# Designing a minibinder against a bacterial protease

The target was a bacterial protease, possibly a single domain of it: MSNPREALFIVSDLGVERDELLVPTERLAAAGIGVTVASPSGGKIQTYLNDTDRDVVERADAALDNLTLADFDVLVIPGGTLNVDQLRCNRHAVEAVKAFVAASKPIASMCHGPWVLVEANVLPGKTLTSYHTVRTDLINAGGDWIDEPVVVSSTNGWTLITSRQPTDLDAFTAAIIDHLGH

The starting minibinder was: MAMTPKELRRYLRQQYRAALAELRARYRAGGIPDDEFYRRYYLQSPAYAEFRRLERMIEALDAFRRR

A model of the two together, with the target as the first chain:
């Protein structure tokens, strides 16, 4: 039997869209994929609904500055405007993106999450989607943006899985699970 | 066969997430939207309550061992 795959989720302490964190973590866990959620504090994560309303508080499993990236098979970056606006300025989050790309490991991101990929400068030659308001940023960063529920791009030797918003979560999580062979 | 407190907490958190996926699916099948599930049932679920109880016990044990 092969060892279970391990997923690393990275978020800020505040602002992640509730279902973009909770649905993938629950579904990957139910599929037998190990899940670690990392944040700057390693503590409480305040979720939001529709960028305006605070919702349930989750807890991180680890701090962003205390990770062994080699332990993980997929990097997942959920959205939420406030979440990603802060996360994209975190050195460890950007370093995680670069490390996964260099190791040819898949990255999955949705909504505003691809802003971290902009900071890492890994988008030239990639086809992707996102929340619609991020489109121009991704094009300016070298990405080829399209409007689909899920986009899988394996150019440049690494796989990027992207989706737009919570209504795409079924397609998003299925693509991750399928890619990991679960 | 001795798990560290961190390893045990991670294992329990994984089991909790998987149980929540099943619980959410049952409520969804019964016509309860996910938003209502989180507002009314998430923090009151027996699975969440048990997970939080065990997590606090593990955190206390880990803090004691570091003394």
């Amino acid at each position: 039997m092969s060892n279970p795959r391990e997923a690393l989720f990275i978020v800020s302490d505040l602002g992640v869209e509730r279902d973009e964190l909770l649905v993938p973590t629950e579904r990957l866990a139910a599929a037998g994929i190990g899940v670690t959620v990392a944040s700057p504090s390693g503590g409480k994560i305040q979720t939001y609904l529709n960028d305006t309303d605070r919702d349930v508080v989750e807890r991180a499993d680890a701090a962003l500055d205390n990770l062994t990236l080699a332990d993980f098979d997929v990097l997942v970056i959920p959205g939420g405007t406030l979440n990603v606006d802060q996360l994209r300025c975190n050195r460890h989050a950007v370093e995680a993106v670069k490390a996964f790309v260099a190791a040819s490991k898949p990255i999955a991101s949705m909504c505003h999450g691809p802003w971290v990929l902009v900071e890492a400068n890994v988008l030239p030659g990639k086809t992707l989607t996102s929340y619609h308001t991020v489109r121009t940023d991704l094009i300016n960063a070298g990405g080829d943006w399209i409007d689909e529920p899920v986009v899988v791009s394996s150019t440049n030797g690494w796989t990027l899985i992207t989706s737009r918003q919570p209504t795409d979560l079924d397609a998003f999580t299925a693509a991750i699970i399928d890619h990991l062979g679960h | 066969m001795a798990m560290t407190p961190k390893e045990l907490r991670r294992y329990l958190r994984q089991q909790y997430r998987a149980a929540l996926a099943e619980l959410r699916a049952r409520y969804r099948a019964g016509g309860i939207p996910d938003d209502e599930f989180y507002r009314r049932y998430y923090l009151q679920s027996p699975a969440y309550a048990e997970f939080r109880r065990l997590e606090r016990m593990i955190e206390a044990l880990d803090a004691f061992r570091r003394r």

All structures and binding effects described here were predicted by computation, not measured in experiments.

## Helix 1 and the binder's loop residues

The first step combined Q14R in binder helix 1 with S45D in a loop. The starting design could not be placed reliably on the target, so neither Gln14 nor Ser45 had known partners. The variant was a poorer predicted binder, and the starting design remained the template for further substitutions. The variant had no dependable placement either, leaving no contacts to explain the difference.

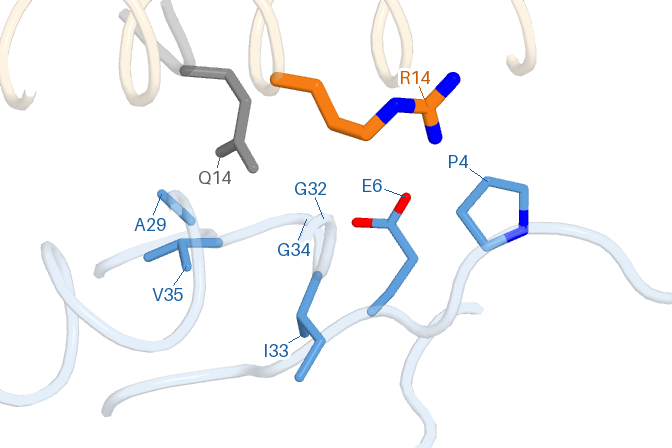
Q14R near target Ile33, Gly34 and Val35, with the old side chain in gray, the new one in orange and target residues in blue. Throughout, dashed lines are the polar contacts of just the one model drawn; only those that persist from model to model count as bonds in the text.

Next came R17L and A18I, neighbors in helix 1 whose original contacts were likewise unknown. The pair was expected to help, and this design became the template. It settled into a defined position, with binder Leu17 against target Thr25, Ala29 and Val35, and binder Ile18 against the same alanine. This largely nonpolar patch probably suited aliphatic side chains, although the step did not separate the two contributions.

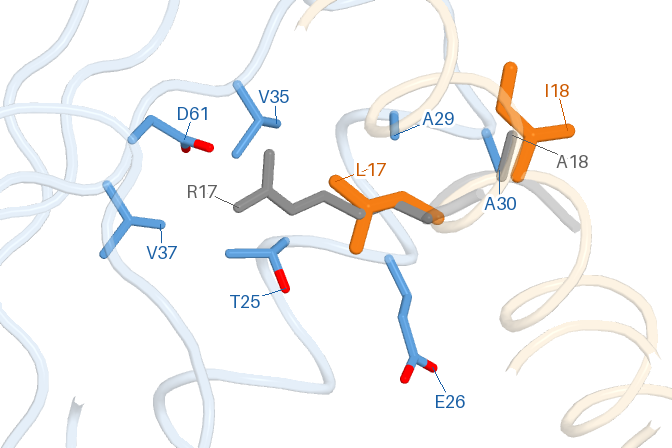
R17L and A18I beside target Thr25, Glu26, Ala29 and Val35.

R24K changed a binder arginine that formed a salt bridge with target Glu26. The substitution was expected to hurt and was dropped. Although the positive charge survived, the binder's position became uncertain. Lysine may have lacked the reach or hydrogen-bonding geometry that arginine's guanidinium group offered the carboxylate.

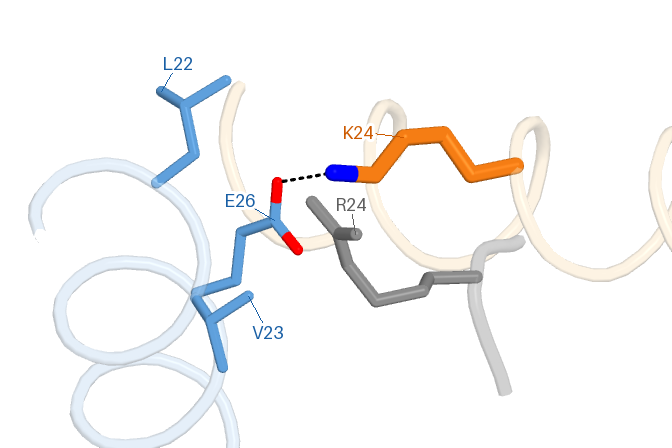
R24K with target Leu22, Val23 and Glu26.

L17R was then paired with L43P. Binder Leu17 had rested on target Thr25, Ala29 and Val35, while the binder's loop residue Leu43 had no lasting partner. The result was a poorer predicted binder, so both leucines stayed. No clear binding mode remained, perhaps because arginine put a charge on the nonpolar patch, because proline constrained the loop, or both.

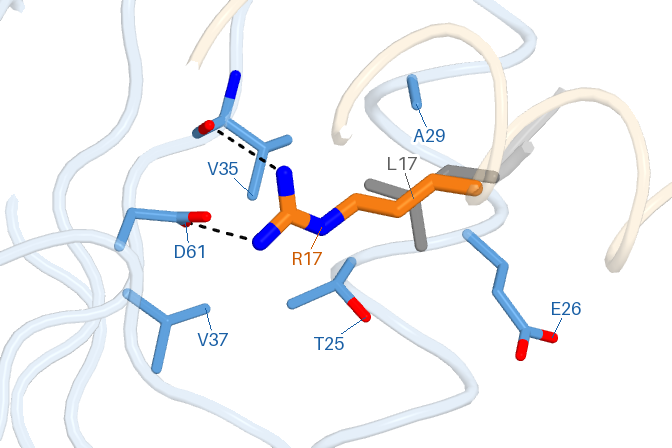
L17R facing target Thr25, Ala29 and Val35.

With R13P, the residue replaced was binder Arg13, which lay against target Asp61 and formed a salt bridge to it. This was expected to hurt badly, and the template was kept. The complex could no longer be modelled with confidence. Proline removed the charge and, having no backbone NH, probably disrupted helix 1 as well.

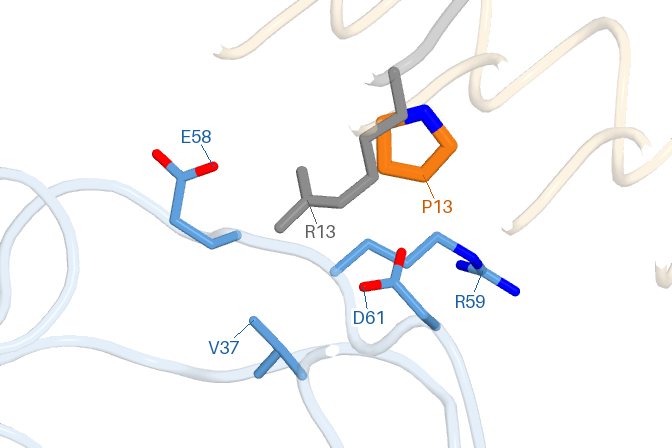
R13P near target Val37, Arg59 and Asp61.

Another step introduced L17Y and I18G. Binder Leu17 had covered target Thr25, Ala29 and Val35, sharing the alanine with binder Ile18. A much poorer predicted binder emerged and was set aside. Its placement was unresolved: tyrosine may have been too bulky or polar for the patch, while glycine gave up a packing side chain and could have loosened the helix.

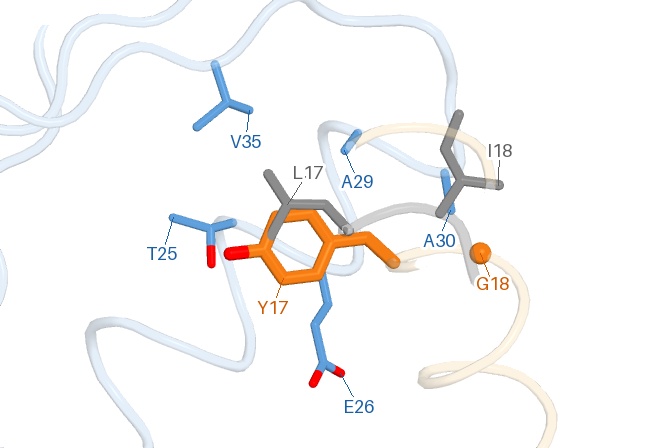
L17Y and I18G opposite target Thr25, Ala29, Ala30 and Val35.

R10N and L43F followed. Binder Arg10 had made a salt bridge with target Glu6 and hydrogen bonds to the target's Thr36 and Val35 backbone, whereas binder Leu43 had no consistent contact. Together they were expected to hurt, and neither was retained. The binder lost its defined position. Short, neutral asparagine probably could not maintain that polar network, though the phenylalanine may also have mattered.

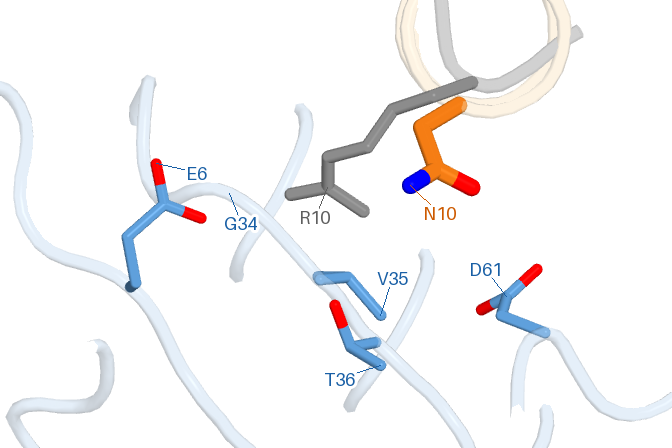
R10N with target Glu6, Val35 and Thr36.

## Helices 1 and 3

In helix 3, R52Q and E59R altered two binder residues near target Arg59. Binder Arg52 had placed a like charge beside it, and binder Glu59 had formed a salt bridge with it. Predicted binding was essentially unchanged, so the template stood.

The new glutamine only grazed target Val57, and the new arginine only grazed target Arg59. Among other shifts, binder Arg13 gained a hydrogen bond to the target Arg59 backbone, while binder Asp35 lost a salt bridge to target Arg18. Removing both a repulsion and an attraction may have roughly balanced out.

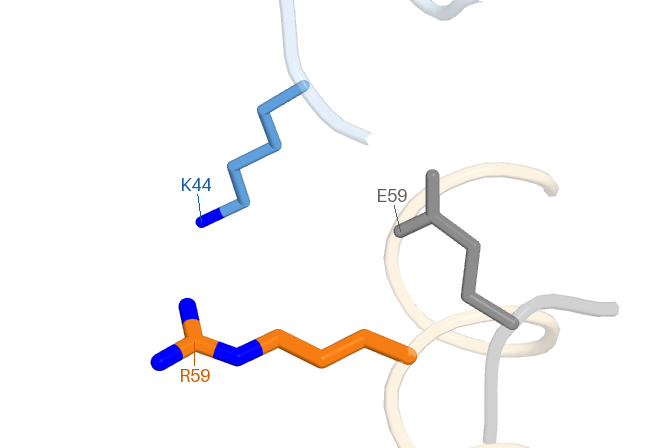
E59R with target Lys44, the old binder superimposed on the new pose.

L17E, on its own, replaced the binder leucine that contacted target Thr25, Ala29 and Val35. It gave a far poorer predicted binder and was discarded. No reliable arrangement was found, plausibly because burying a carboxylate on this patch, next to target Glu26, was costly. This single substitution showed that the side chain at binder position 17 mattered in itself.

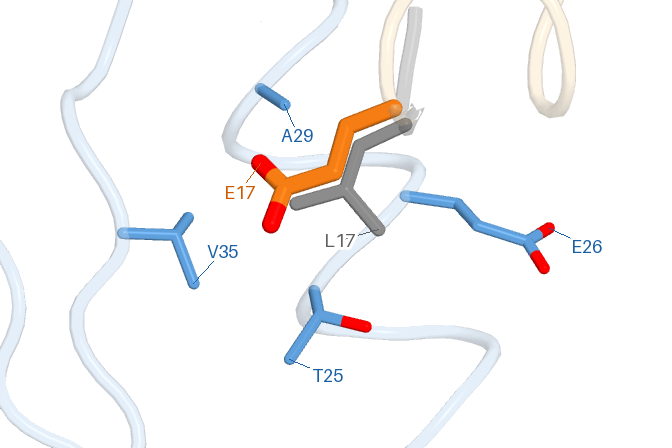
L17E near target Thr25, Glu26, Ala29 and Val35, with the variant overlaid on the earlier design's pose.

One helical turn along, L20M changed a binder leucine that leaned on target Glu26. Methionine was expected to help and joined the template. It contacted the same glutamate, and binder Leu17 now reached that residue too. The flexible, unbranched side chain may have let the helix sit more snugly.

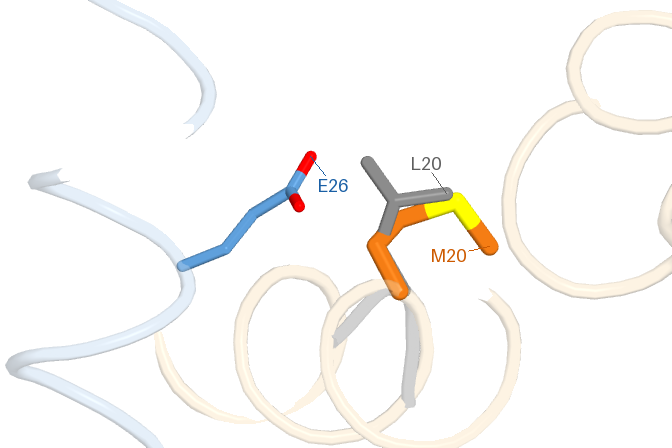
L20M beside target Glu26.

R13F and E55L exchanged two charged binder residues for hydrophobic ones. Binder Arg13 had packed and ion-paired with target Asp61, while binder Glu55 had merely brushed target Arg59. The combination was expected to hurt severely and was rejected. The binding mode became indeterminate. As with R13P, losing the salt bridge to target Asp61 was a likely cause, but E55L could have contributed.

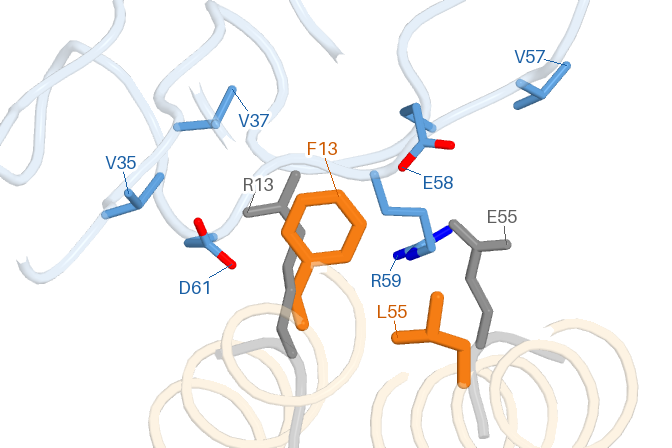
R13F and E55L near target Val37, Arg59 and Asp61, with the variant placed on the earlier design's pose.

E55R and E59A removed two binder glutamates, the first lightly touching target Arg59 and the second salt-bridged to it. This made a poorer predicted binder, and both glutamates were kept.

Binder Arg55 gained a salt bridge to target Asp61 and a hydrogen bond to the target Ala60 backbone, while binder Ala59 had no stable partner. However, binder Arg9 lost its own bridge to that aspartate, and binder Ile18 left target Ala29. The new arginine may have competed for an acid that helix 1 already used.

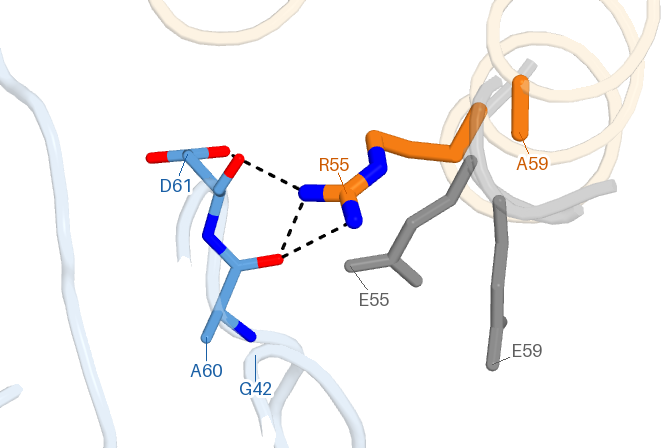
E55R and E59A with target Gly42, Ala60 and Asp61, the old binder aligned to the new pose.

## Helix 2 and the surrounding interface

D34A and Y38F both fell in helix 2. Binder Asp34 had no persistent contact in this template, while binder Tyr38 lay against target Arg18, Asp19 and Leu22 and hydrogen-bonded to that aspartate. The variant was a much better predicted binder and became the template.

Binder Ala34 made no steady contact, and binder Phe38 nestled against target Arg18, Leu22 and Val56. Binder Arg39 gained a salt bridge to target Asp55, despite approaching target Arg18, and binder Arg9 gained a hydrogen bond to the target Arg59 backbone. Losing the hydroxyl may have let the ring find a more hydrophobic seat, and losing a negative charge may have suited this acidic surface. Neither substitution was tested alone.

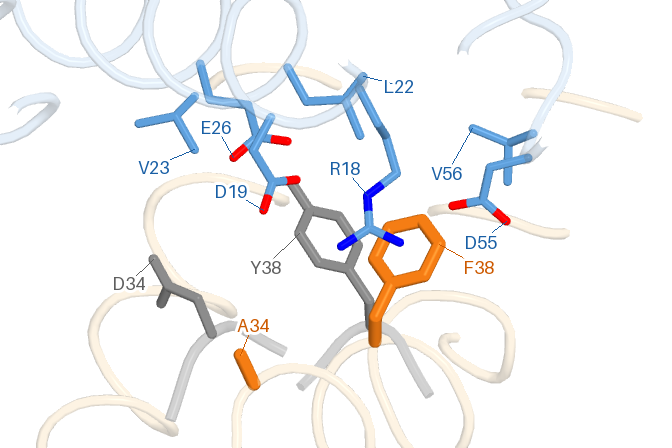
Y38F and D34A with target Arg18, Asp19, Leu22, Asp55 and Val56.

F38Y and Y42E then changed two aromatics on that helix. Binder Phe38 had touched target Arg18, Leu22 and Val56, and binder Tyr42 had rested on target Leu22 and Glu26, hydrogen-bonding to the latter. These substitutions were expected to hurt greatly and were not adopted. The binder had no trustworthy placement. Since earlier templates had docked with Tyr38, the likelier cause was swapping a ring for a negative charge beside target Glu26, though the restored hydroxyl may have added to the cost.

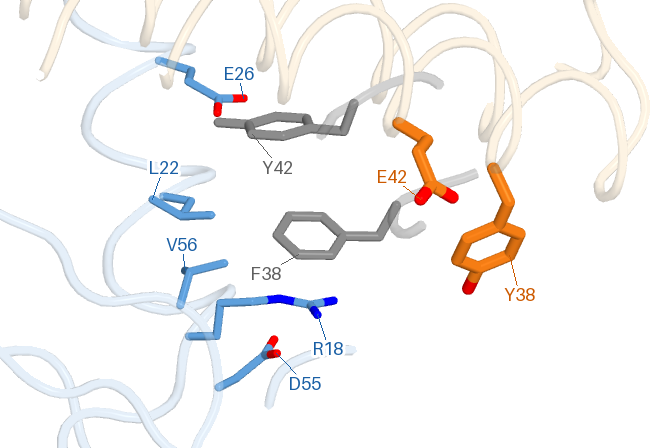
F38Y and Y42E near target Arg18, Leu22, Glu26 and Val56, with the variant superimposed on the earlier design's pose.

I32V and E55D each shortened a binder side chain. Ile32, in a loop, had no regular target contact, and Glu55 lay alongside target Arg59. The expected effect was about neutral, leaving the template as it was. Binder Val32 still lacked a partner, while binder Asp55 formed a salt bridge with target Arg59. That gain may have been offset elsewhere, since binder Tyr42 stopped packing against target Glu26.

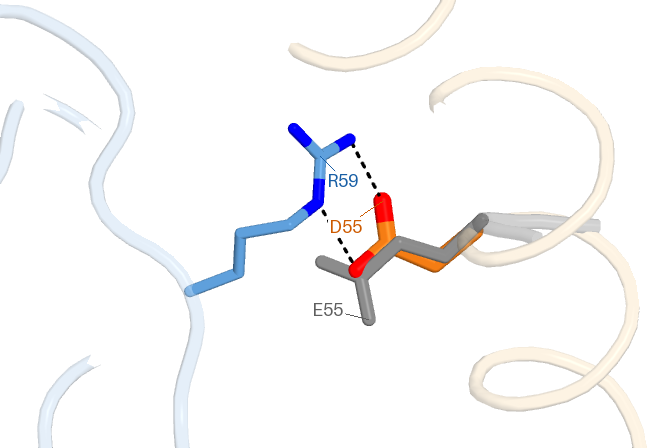
E55D next to target Arg59.

A21G and L43G put glycines into helix 1 and the loop after helix 2. Binder Ala21 had sat against target Glu26, and binder Leu43 had just skimmed target Val56. The outcome was a much poorer predicted binder, which was not carried forward. Binder Gly21 hardly reached target Glu26, binder Leu17 lost contact with it, and binder Gly43 had no sustained partner. Reduced packing and extra backbone flexibility were plausible causes, with each glycine's share unknown.

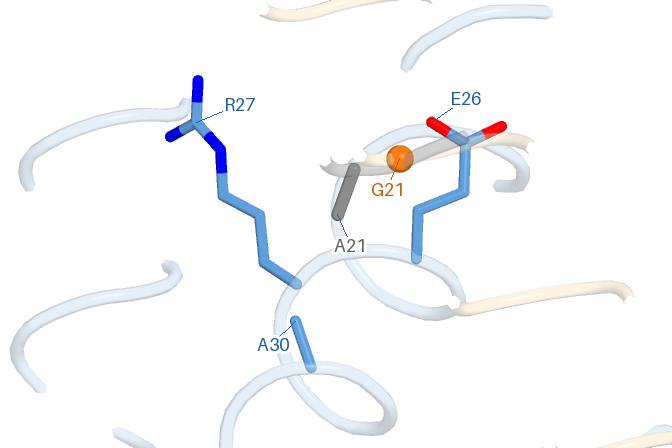
A21G with target Glu26, Arg27 and Ala30.

## The whole interface

The best design carried R17L, A18I, L20M, D34A and Y38F, and was a far better predicted binder than the start, with a confidently modelled interface.

Its sequence was: MAMTPKELRRYLRQQYLIAMAELRARYRAGGIPADEFFRRYYLQSPAYAEFRRLERMIEALDAFRRR

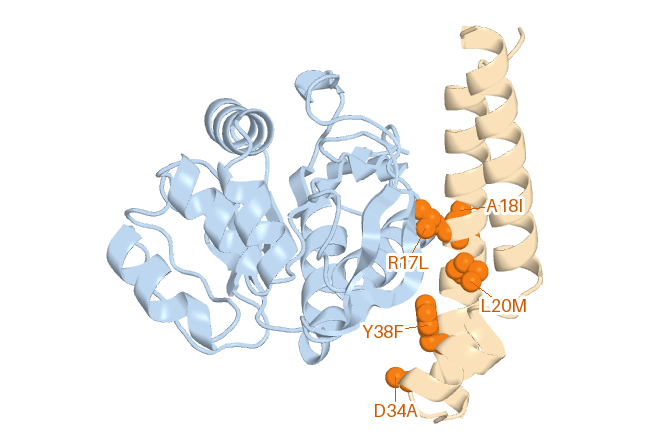
The whole final complex, with the target in pale blue, the binder in pale orange and side chains that differ from the start as orange spheres.

The predictions favored a nonpolar center on binder helix 1: leucine at position 17 on target Thr25, Ala29 and Val35, isoleucine beside it at 18, and methionine at 20 and alanine at 21 against target Glu26. On binder helix 2 they favored Phe38 and Tyr42 around target Leu22, in a design that also had neutral alanine at position 34.

Around that center, the favored design paired binder arginines with target acids, respectively Arg9 and Arg13 with Asp61, Arg10 with Glu6, Arg24 with Glu26, Arg28 with Asp170, and Arg39 with Asp55. Even lysine was a poorer predicted choice at binder position 24. Helix 3 tolerated some polar substitutions near target Arg59, but no step there improved predicted binding.

The predictions argued against a charge at binder position 17 and against replacing binder Arg13. Less directly, because the substitutions came in pairs, they also disfavored losing binder Arg10, putting tyrosine at 17 or an acid at 42, and introducing glycine on the contact face of helix 1.